Designing an antibody Fv against fluorescence recovery protein

The target is fluorescence recovery protein from Pseudomonadota, whose residues carry no prefix: MHDLKWSAAEKKLAHHVFEAALTTELAEIMADFKARAAAITQPQEIWPLQEYLARKQREIDRKYDYRYSQLLFVFGQLIREERVQEAQLAGLSEEKLGYIRRSASL

The starting Fv, with heavy (H:) and light (L:) chains each numbered sequentially: VH: EVQLVESGGGLVQPGGSLRLSCAASGFALIAYSIHWVRKAPGKGLEWVARIRTMQNIIRYADSVKGRFTISADTSKNTAYLQMNSLRAEDTAVYYCSRSIRPDAWVPEYWGQGTLVTVSS VL: DIQMTQSPSSLSASVGDRVTITCRASQDIRKWLAWYQEKPGKAPKLLIYSADTLQSGVPSRFSGSRSGTDFTLTISSLQPEDFATYYCQQHKDKLLTFGQGTKVEIK

Predicted structure:
């Protein structure tokens, strides 16, 4: 894959949007886990909760890849999940925004 | 178990207002997108509105924009649809629905619906 | 806006038949199409999303496919419980639109 150039301003914007999205998604997972835990009534139901958390950990590790070669794909996925809006990325070049839009529309 | 229970429907005159509620259980509403979708008598499904609660991203169908307001109260795990300036064509069963996690634009789990009748 | 046109509007078929329902998008929506089943008095049930991804718990006799802007829902061997109205829904755009529905009646 041919790497695109990232200005200092673009790197700062990307880092900010990426970190904010990660932080809010972890807060969502915590809230969702608490709700799921509150809904169980039998001891054996704890093992599905463990499986839920393990799956979420793998999803987070796979999704939030802060390599510049992967960031445009990451942002595309975050837009599709409505964790990020394109307007938050307006400081990126139009070329990068085009890649992000196509990734979100795959 | 995931449940969505709609309430607040009823009979209202044109120009009136109603507030619908969507109580969620078995999951945290803040972690998902919540949709309202309606089905008018003799017609198909029509998407109405969506809220992505954590990010506060809100979208409306053109047919209801300016008249309807979607909101959520995370402390009650409940979403709302405030419907103002109601018209006869707003008569429908209103469903709330939770999106799948990887795509906020796919309603997955649906409630049983609540009937809204706008009639003189 | 993206318009979704379903055909046919209704059909009658026998148990065991292969049933095909078509949905056409007014513009390119890539793979971003979902299918729902609605039974009288019940809420819609998600069957398929992203054109061909089968939702968990949905019988394997349901499948989806895409050819350009034409999308097909196929029921390989119709069962009595498959009497329902089927809707497509595009999820390419943040403003969701549904097809008009296809009613499937069992003879």
């Amino acid at each position: 894959m041919h790497d695109l150039k990232w200005s200092a301003a673009e790197k700062k914007l990307a880092h900010h949007v990426f970190e904010a999205a990660l932080t809010t998604e972890l807060a969502e997972i915590m809230a969702d886990f608490k709700a799921r835990a509150a809904a169980i009534t039998q001891p054996q139901e704890i093992w599905p909760l463990q499986e839920y958390l393990a799956r979420k950990q793998r999803e987070i590790d796979r999704k939030y890849d802060y390599r510049y070669s992967q960031l445009l794909f990451v942002f595309g996925q975050l837009i599709r999940e409505e964790r990020v809006q394109e307007a938050q990325l307006a400081g990126l070049s139009e070329e990068k925004l085009g890649y992000i839009r196509r990734s979100a529309s795959l | 178990e995931v449940q969505l229970v709609e309430s607040g429907g009823g009979l209202v005159q044109p120009g009136g207002s109603l507030r619908l509620s969507c109580a969620a259980s078995g999951f945290a509403l803040i972690a998902y997108s919540i949709h309202w979708v309606r089905k008018a008598p003799g017609k198909g499904l029509e998407w109405v509105a969506r809220i992505r609660t954590m990010q506060n991203i809100i979208r409306y169908a053109d047919s209801v924009k300016g008249r309807f307001t979607i909101s959520a109260d995370t402390s009650k795990n409940t979403a709302y649809l405030q419907m103002n300036s109601l018209r006869a064509e707003d008569t429908a069963v209103y469903y709330c629905s939770r999106s799948i996690r990887p795509d906020a634009w796919v309603p997955e789990y649906w409630g049983q619906g609540t009937l809204v009748t706008v009639s003189s | 806006d993206i318009q979704m046109t379903q055909s046919p509007s209704s059909l009658s078929a026998s148990v065991g038949d292969r049933v095909t329902i078509t949905c056409r998008a007014s513009q390119d929506i890539r793979k971003w199409l979902a299918w729902y089943q609605e039974k009288p008095g019940k809420a819609p049930k998600l069957l398929i999303y992203s054109a061909d991804t089968l939702q968990s718990g949905v019988p394997s006799r349901f499948s989806g496919s895409r050819s350009g802007t034409d999308f097909t829902l196929t029921i390989s061997s119709l069962q009595p419980e498959d009497f329902a109205t089927y809707y497509c829904q595009q999820h390419k755009d943040k403003l969701l639109t549904f097809g008009q529905g296809t009613k499937v009646e069992i003879k």

All structures and binding outcomes here are computed predictions, not measurements.

1. What happens with H:Q55->Y and L:K92->Y? H:Q55, in CDR-H2, hydrogen-bonds to target E28 and rests against R83, while L:K92 only grazes R80 and S105. The mutant is expected to reduce affinity, so the starting design remains the running best. H:Y55 lies against T24, E82 and R83 but loses the hydrogen bond, and L:Y92 stays peripheral. Either change could be responsible.

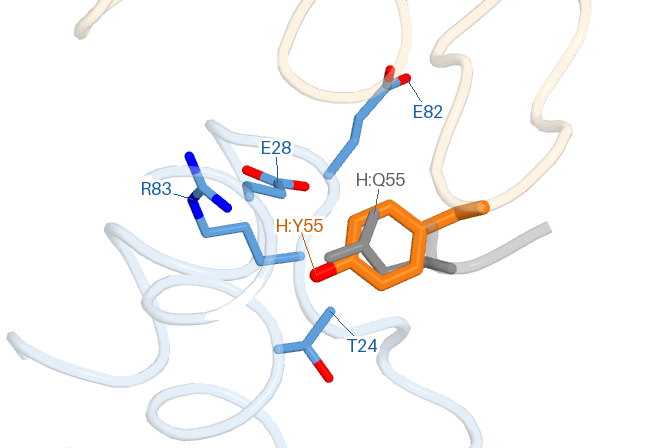
H:Q55->Y beside target T24, E28, E82 and R83, with the old side chain gray, the new one orange and target residues blue. Only one of the repeated predictions is pictured each time, with dashes for its possible hydrogen bonds; the description keeps to bonds found in a majority of the models.

2. How does the design respond to H:P102->S, H:W105->R and L:K31->R? In CDR-H3, H:W105 leans on R80 and E82 and hydrogen-bonds to E82. H:P102 brushes R80 and E81, and L:K31 brushes L106. The combination is predicted to be helpful and becomes the running best. H:R105 forms a salt bridge with E82, though it sits near the like-charged R80. H:S102 remains marginal, and L:R31 has no lasting contact. Nearby, H:I30 gains contact with A31 and H:M54 leaves A27. The new charge pair is a plausible cause, but it is not tested alone.

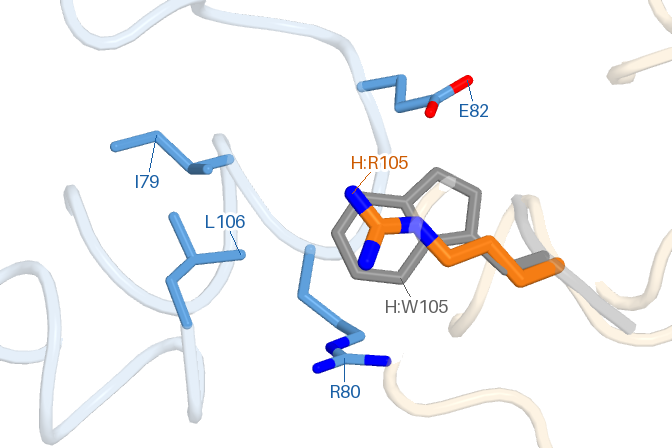
H:W105->R with target I79, R80, E82 and L106.

3. Does H:I30->T make a difference? This CDR-H1 isoleucine rests on target A31. The change is predicted to be harmless but brings no gain, and it is not kept. The smaller, more polar threonine only skims E28 and A31, which suggests that this hydrophobic contact contributes little.

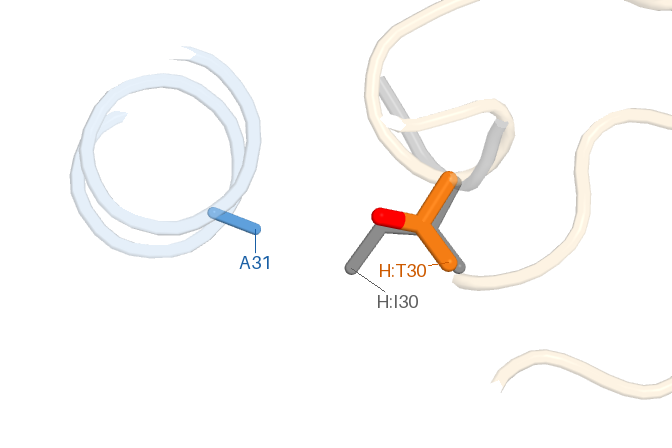
H:I30->T next to target A31.

4. What about H:F27->N with H:I57->A? H:F27 has only slight contact with D32 and A35, whereas H:I57 in CDR-H2 sits against E82 and Q85. This pair is expected to hurt and is dropped. H:N27 is as peripheral as its predecessor, and H:A57 scarcely reaches E82. New contacts from H:R52 to R83 and from L:H91 to R80 do not compensate. Alanine may be too short to cover this target loop, although losing the phenylalanine could also unsettle CDR-H1.

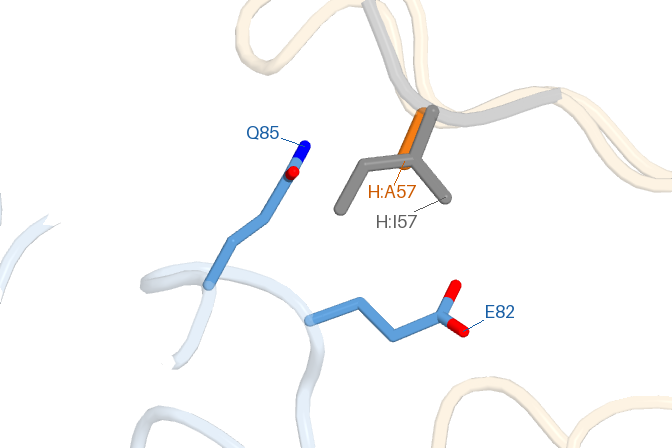
H:I57->A with target E82 and Q85.

5. What follows from H:F27->L and H:Q55->I? The phenylalanine again lies at the fringe by D32 and A35, and the glutamine contacts E28 and R83. The mutant is predicted to be tolerated, leaving the running best unchanged. H:L27 stays at the fringe, and H:I55 nestles against E82 and R83. H:R52 gains a hydrogen bond to the E82 backbone, while H:Y32 loses its bond to R36 and H:I30 leaves A31. The bond from H:Q55 to E28 thus seems replaceable, so its loss alone is a weak explanation for the first mutant.

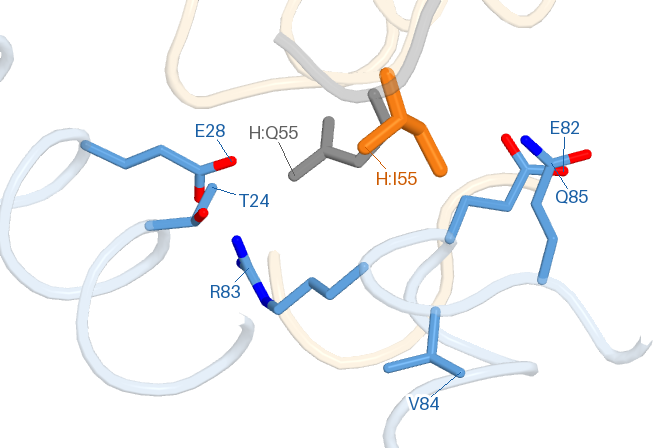
H:Q55->I among target T24, E28, E82, R83, V84 and Q85.

6. Where do H:R50->G and H:R59->D lead? Both positions are in CDR-H2, where H:R50 forms a salt bridge with E82 and H:R59 lightly touches Q85. The changes are expected to reduce affinity sharply and are discarded. Glycine makes no lasting contact, and H:D59 places a negative charge near E82. That glutamate loses a partner and gains a repelling neighbor at once, which probably explains the size of the drop.

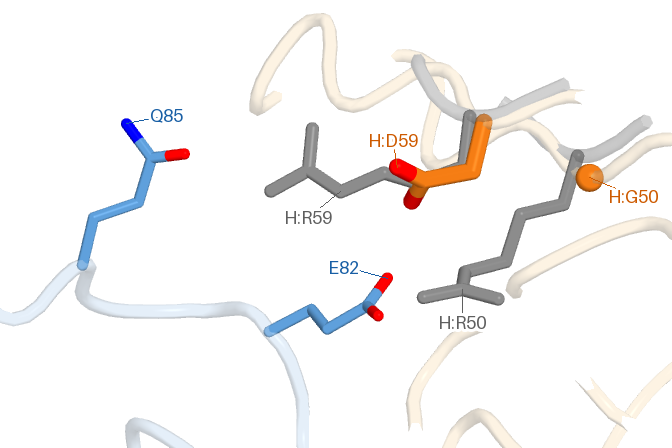
H:R50->G and H:R59->D with target E82 and Q85.

7. How do H:I57->S and L:R30->S fare? The isoleucine covers E82 and Q85, and the CDR-L1 arginine just reaches R102 and S105. Together they are predicted to be harmful, and neither is kept. H:S57 retains only faint contact with E82 and Q85, and L:S30 is marginal beside S105 and L106. As with alanine, a short side chain at H:57 may give up useful surface, though the light-chain change could contribute.

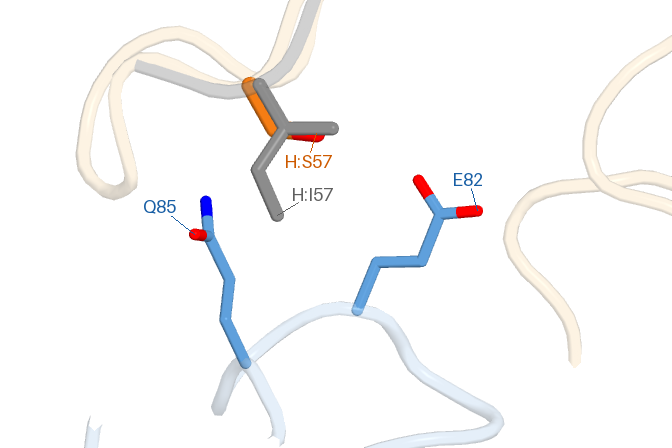
H:I57->S with target E82 and Q85.

8. What is the effect of H:R101->D and H:D103->E in CDR-H3? H:R101 forms a salt bridge with E25 but lies near the positive K56, K63 and R83. H:D103 sits against R80 and pairs with its charge. This mutant is expected to enhance affinity and takes over as the running best. H:D101 forms salt bridges with R55 and K56, despite the nearby E59, and H:E103 keeps the bridge to R80. H:I30 loses its contact with A31. Turning repulsion into attraction at a largely basic patch is the likeliest reason, though the two changes are not separated.

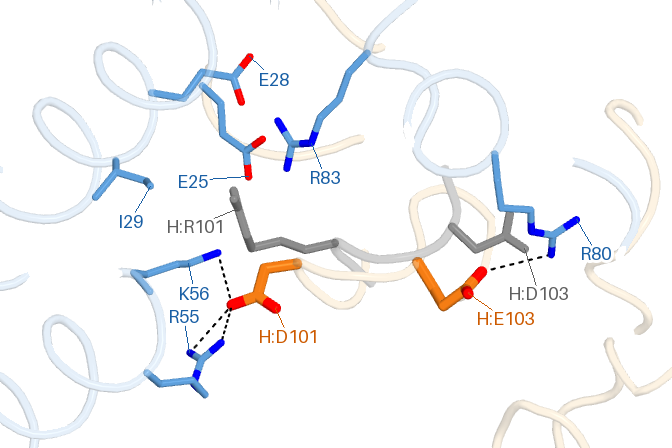
H:R101->D and H:D103->E with target E25, E28, I29, R55, K56, R80 and R83.

9. What comes of H:G26->F and H:A31->I in CDR-H1? The glycine lies loosely by A35, R36 and A39, and the alanine fits against E28 and D32. The mutant is predicted to be severely damaging and is set aside. H:F26 reaches A39, H:I31 contacts E28, I29 and D32, and H:I30 meets E28. However, H:Y32 loses its hydrogen bond and packing with D32, and H:R52 loses its salt bridge to E28. The extra bulk may wedge the loop away from the target helix, trading polar bonds for less useful contact.

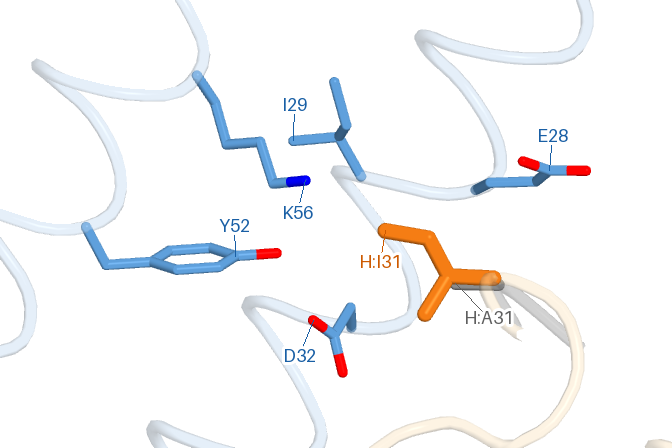
H:A31->I with target E28, I29, D32, Y52 and K56.

10. What if CDR-H2 receives H:R50->Y, H:R52->S and H:I57->P? H:R50 pairs with E82, and H:I57 covers E82 and Q85. H:R52 forms a salt bridge with E28, hydrogen-bonds to the E81 backbone and lies along E82, near the like-charged R83. These changes are expected to hurt badly, and the running best stands. The mutant cannot be placed reliably on the target, so its contacts are unknown. Replacing so much of what surrounds E82 plausibly removes an anchor.

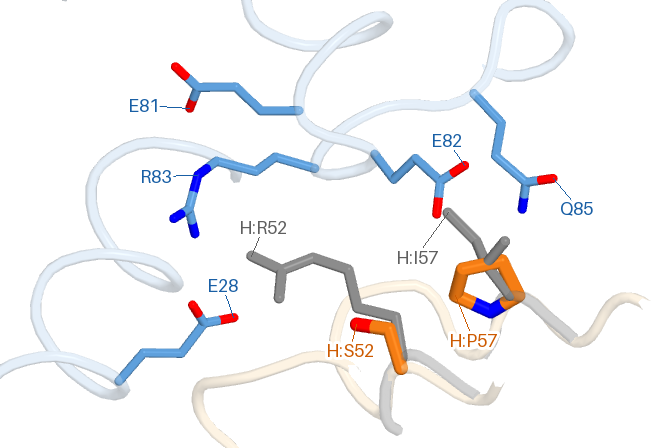
H:R52->S and H:I57->P, laid onto the earlier design's pose, with target E28, E81, E82, R83 and Q85.

11. How does the interface take H:G26->F, H:R52->K and H:S102->E? H:G26 is loosely near A35, R36 and A39, H:R52 engages E28, E81 and E82, and H:S102 grazes E81. The set is predicted to be harmful and is not carried forward. H:F26 again meets A39, H:E102 has no lasting contact, and H:K52 keeps only the unfavorable proximity to R83. H:Q55, H:I57 and H:A104 lose packing along the target loop, although H:R105 gains a bond to the R80 backbone. Lysine preserves charge but lacks arginine's flat, multiply bonding head, which may matter here, as may the other changes.

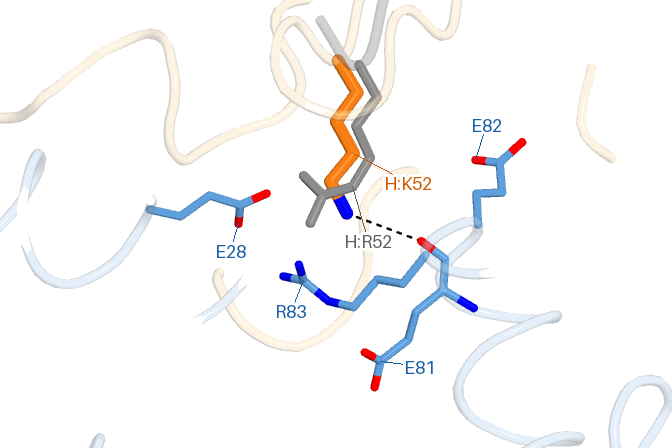
H:R52->K with target E28, E81, E82 and R83.

12. What does H:A104->N do? This CDR-H3 alanine rests on E82. The change is predicted to be tolerated without improving anything, so alanine stays. H:N104 hydrogen-bonds to E82, H:R59 gains a salt bridge there, H:R52 meets R83, and H:R105 bonds to the R80 backbone. Meanwhile the bridges from H:R105 to E82 and H:R52 to E28 disappear, as does the packing of L:W32 on S105. Gains and losses appear to cancel.

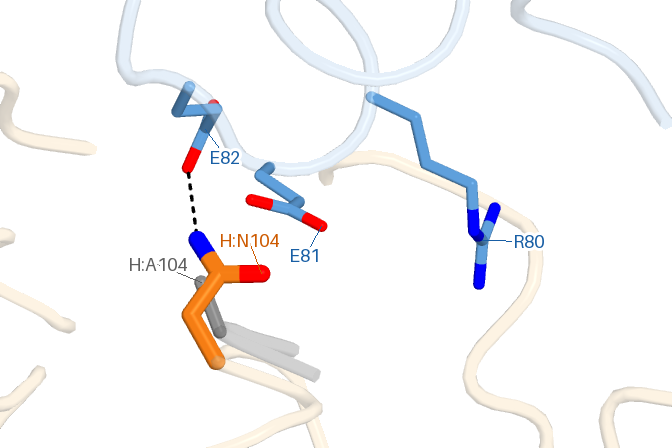
H:A104->N with target R80, E81 and E82.

13. And H:G26->R by itself? The glycine has only glancing contact with A35, R36 and A39. Arginine is expected to leave affinity about the same and is not adopted. It lies against A39 and hydrogen-bonds to its backbone. This edge evidently has room for a large side chain, but exposed contacts there may be worth little.

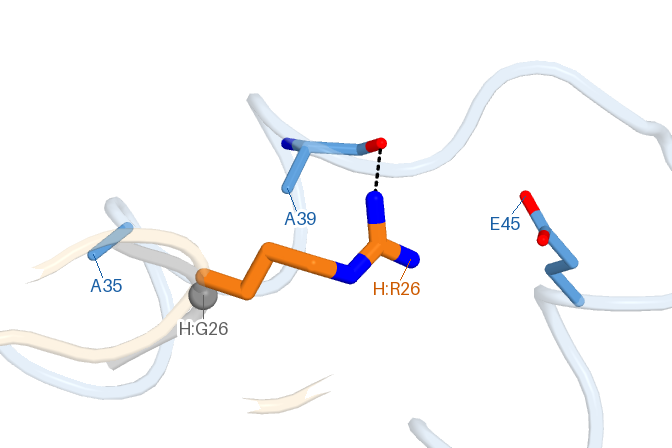
H:G26->R with target A35, A39 and E45.

14. What results from H:A104->P? The alanine's contact is again with E82. Proline is predicted to be advantageous, and this mutant becomes the running best. Its ring lies against both E81 and E82. It may also stiffen CDR-H3 in a shape suited to binding. Since the change is made alone, the predicted gain belongs to it.

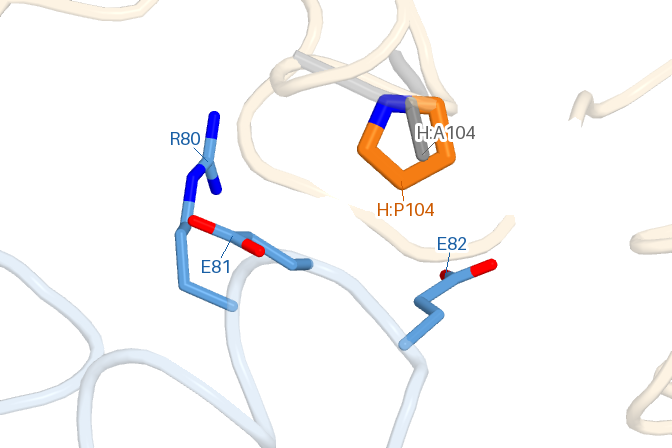
H:A104->P with target R80, E81 and E82.

15. What happens on combining H:R52->G, L:R30->S and L:K92->H? H:R52 now bonds to the E81 backbone and lies along E82, near R83. L:R30 skims S105 and L:K92 skims R80. The mutant is expected to reduce affinity, so it is left behind. H:G52 has no lasting contact, and H:I57 slips from Q85. L:S30 gains a hydrogen bond to the S105 backbone, while L:H92 stays marginal. Losing the arginine at H:52 is the likeliest cause, consistent with its other replacements, though none is made alone.

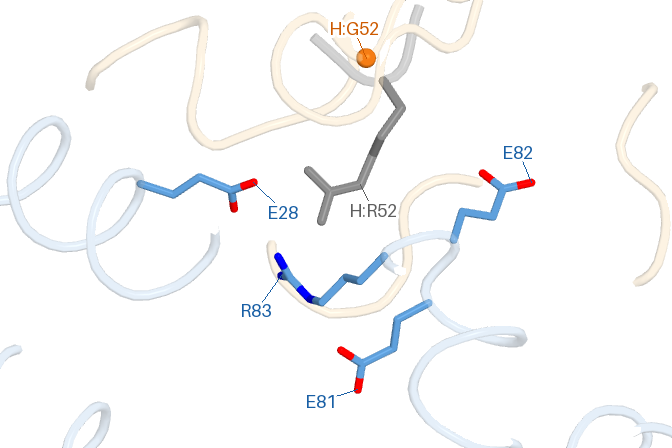
H:R52->G with target E28, E81, E82 and R83.

16. How do H:Y32->L and H:R105->P turn out? H:Y32 rests on D32 and hydrogen-bonds to D32 and R36, while H:R105 pairs with E82 near R80. The pair is predicted to be highly damaging and is rejected. No dependable bound arrangement emerges, so any explanation is tentative. Leucine cannot make the tyrosine's side-chain hydrogen bonds, and proline cannot form a salt bridge, so separate footholds may fail together.

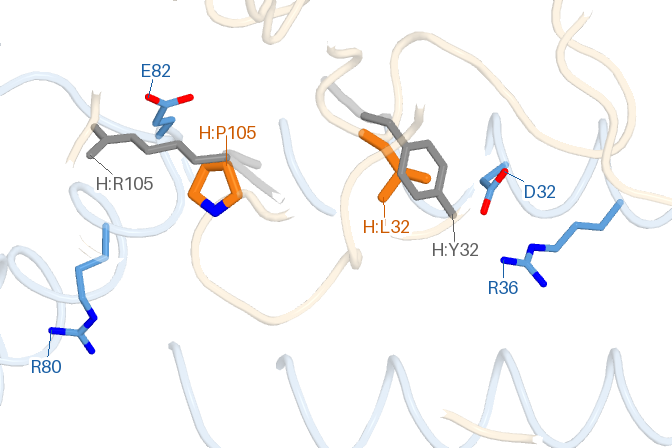
H:Y32->L and H:R105->P with target D32, R36, R80 and E82.

The overall best is mutant 14, which carries H:R101->D, H:P102->S, H:D103->E, H:A104->P, H:W105->R and L:K31->R. It has a confidently modelled interface and is predicted to bind far better than the start.

Its sequence is: VH: EVQLVESGGGLVQPGGSLRLSCAASGFALIAYSIHWVRKAPGKGLEWVARIRTMQNIIRYADSVKGRFTISADTSKNTAYLQMNSLRAEDTAVYYCSRSIDSEPRVPEYWGQGTLVTVSS VL: DIQMTQSPSSLSASVGDRVTITCRASQDIRRWLAWYQEKPGKAPKLLIYSADTLQSGVPSRFSGSRSGTDFTLTISSLQPEDFATYYCQQHKDKLLTFGQGTKVEIK

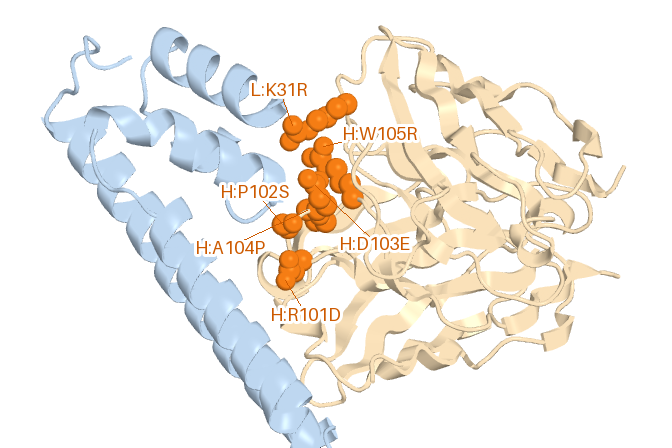
The whole final complex, with the target pale blue, the binder pale orange and side chains that differ from the start as orange spheres.

The predictions favor a binder that surrounds target R80 to Q85 and matches its charges locally. E82 is the center, with arginines at H:50, H:52 and H:105 around it, isoleucine at H:57 covering it and Q85, and proline at H:104 against it and E81. The basic patches suit acidic side chains, at H:101 for R55 and K56 and at H:103 for R80. L:W32 and L:H91 also hold R80, though neither is varied.

On the helix bearing E28, D32 and R36, the predictions favor a small residue at H:31 and a hydrogen-bonding tyrosine at H:32. H:26, H:30 and H:55 allow some variation, with no gain seen. The things to avoid appear to be negative charge beside E82, loss of the surrounding arginines, short side chains at H:57 and bulk at H:31. Most of these preferences are inferred from combined changes, so they are less certain than the predicted benefit of proline at H:104.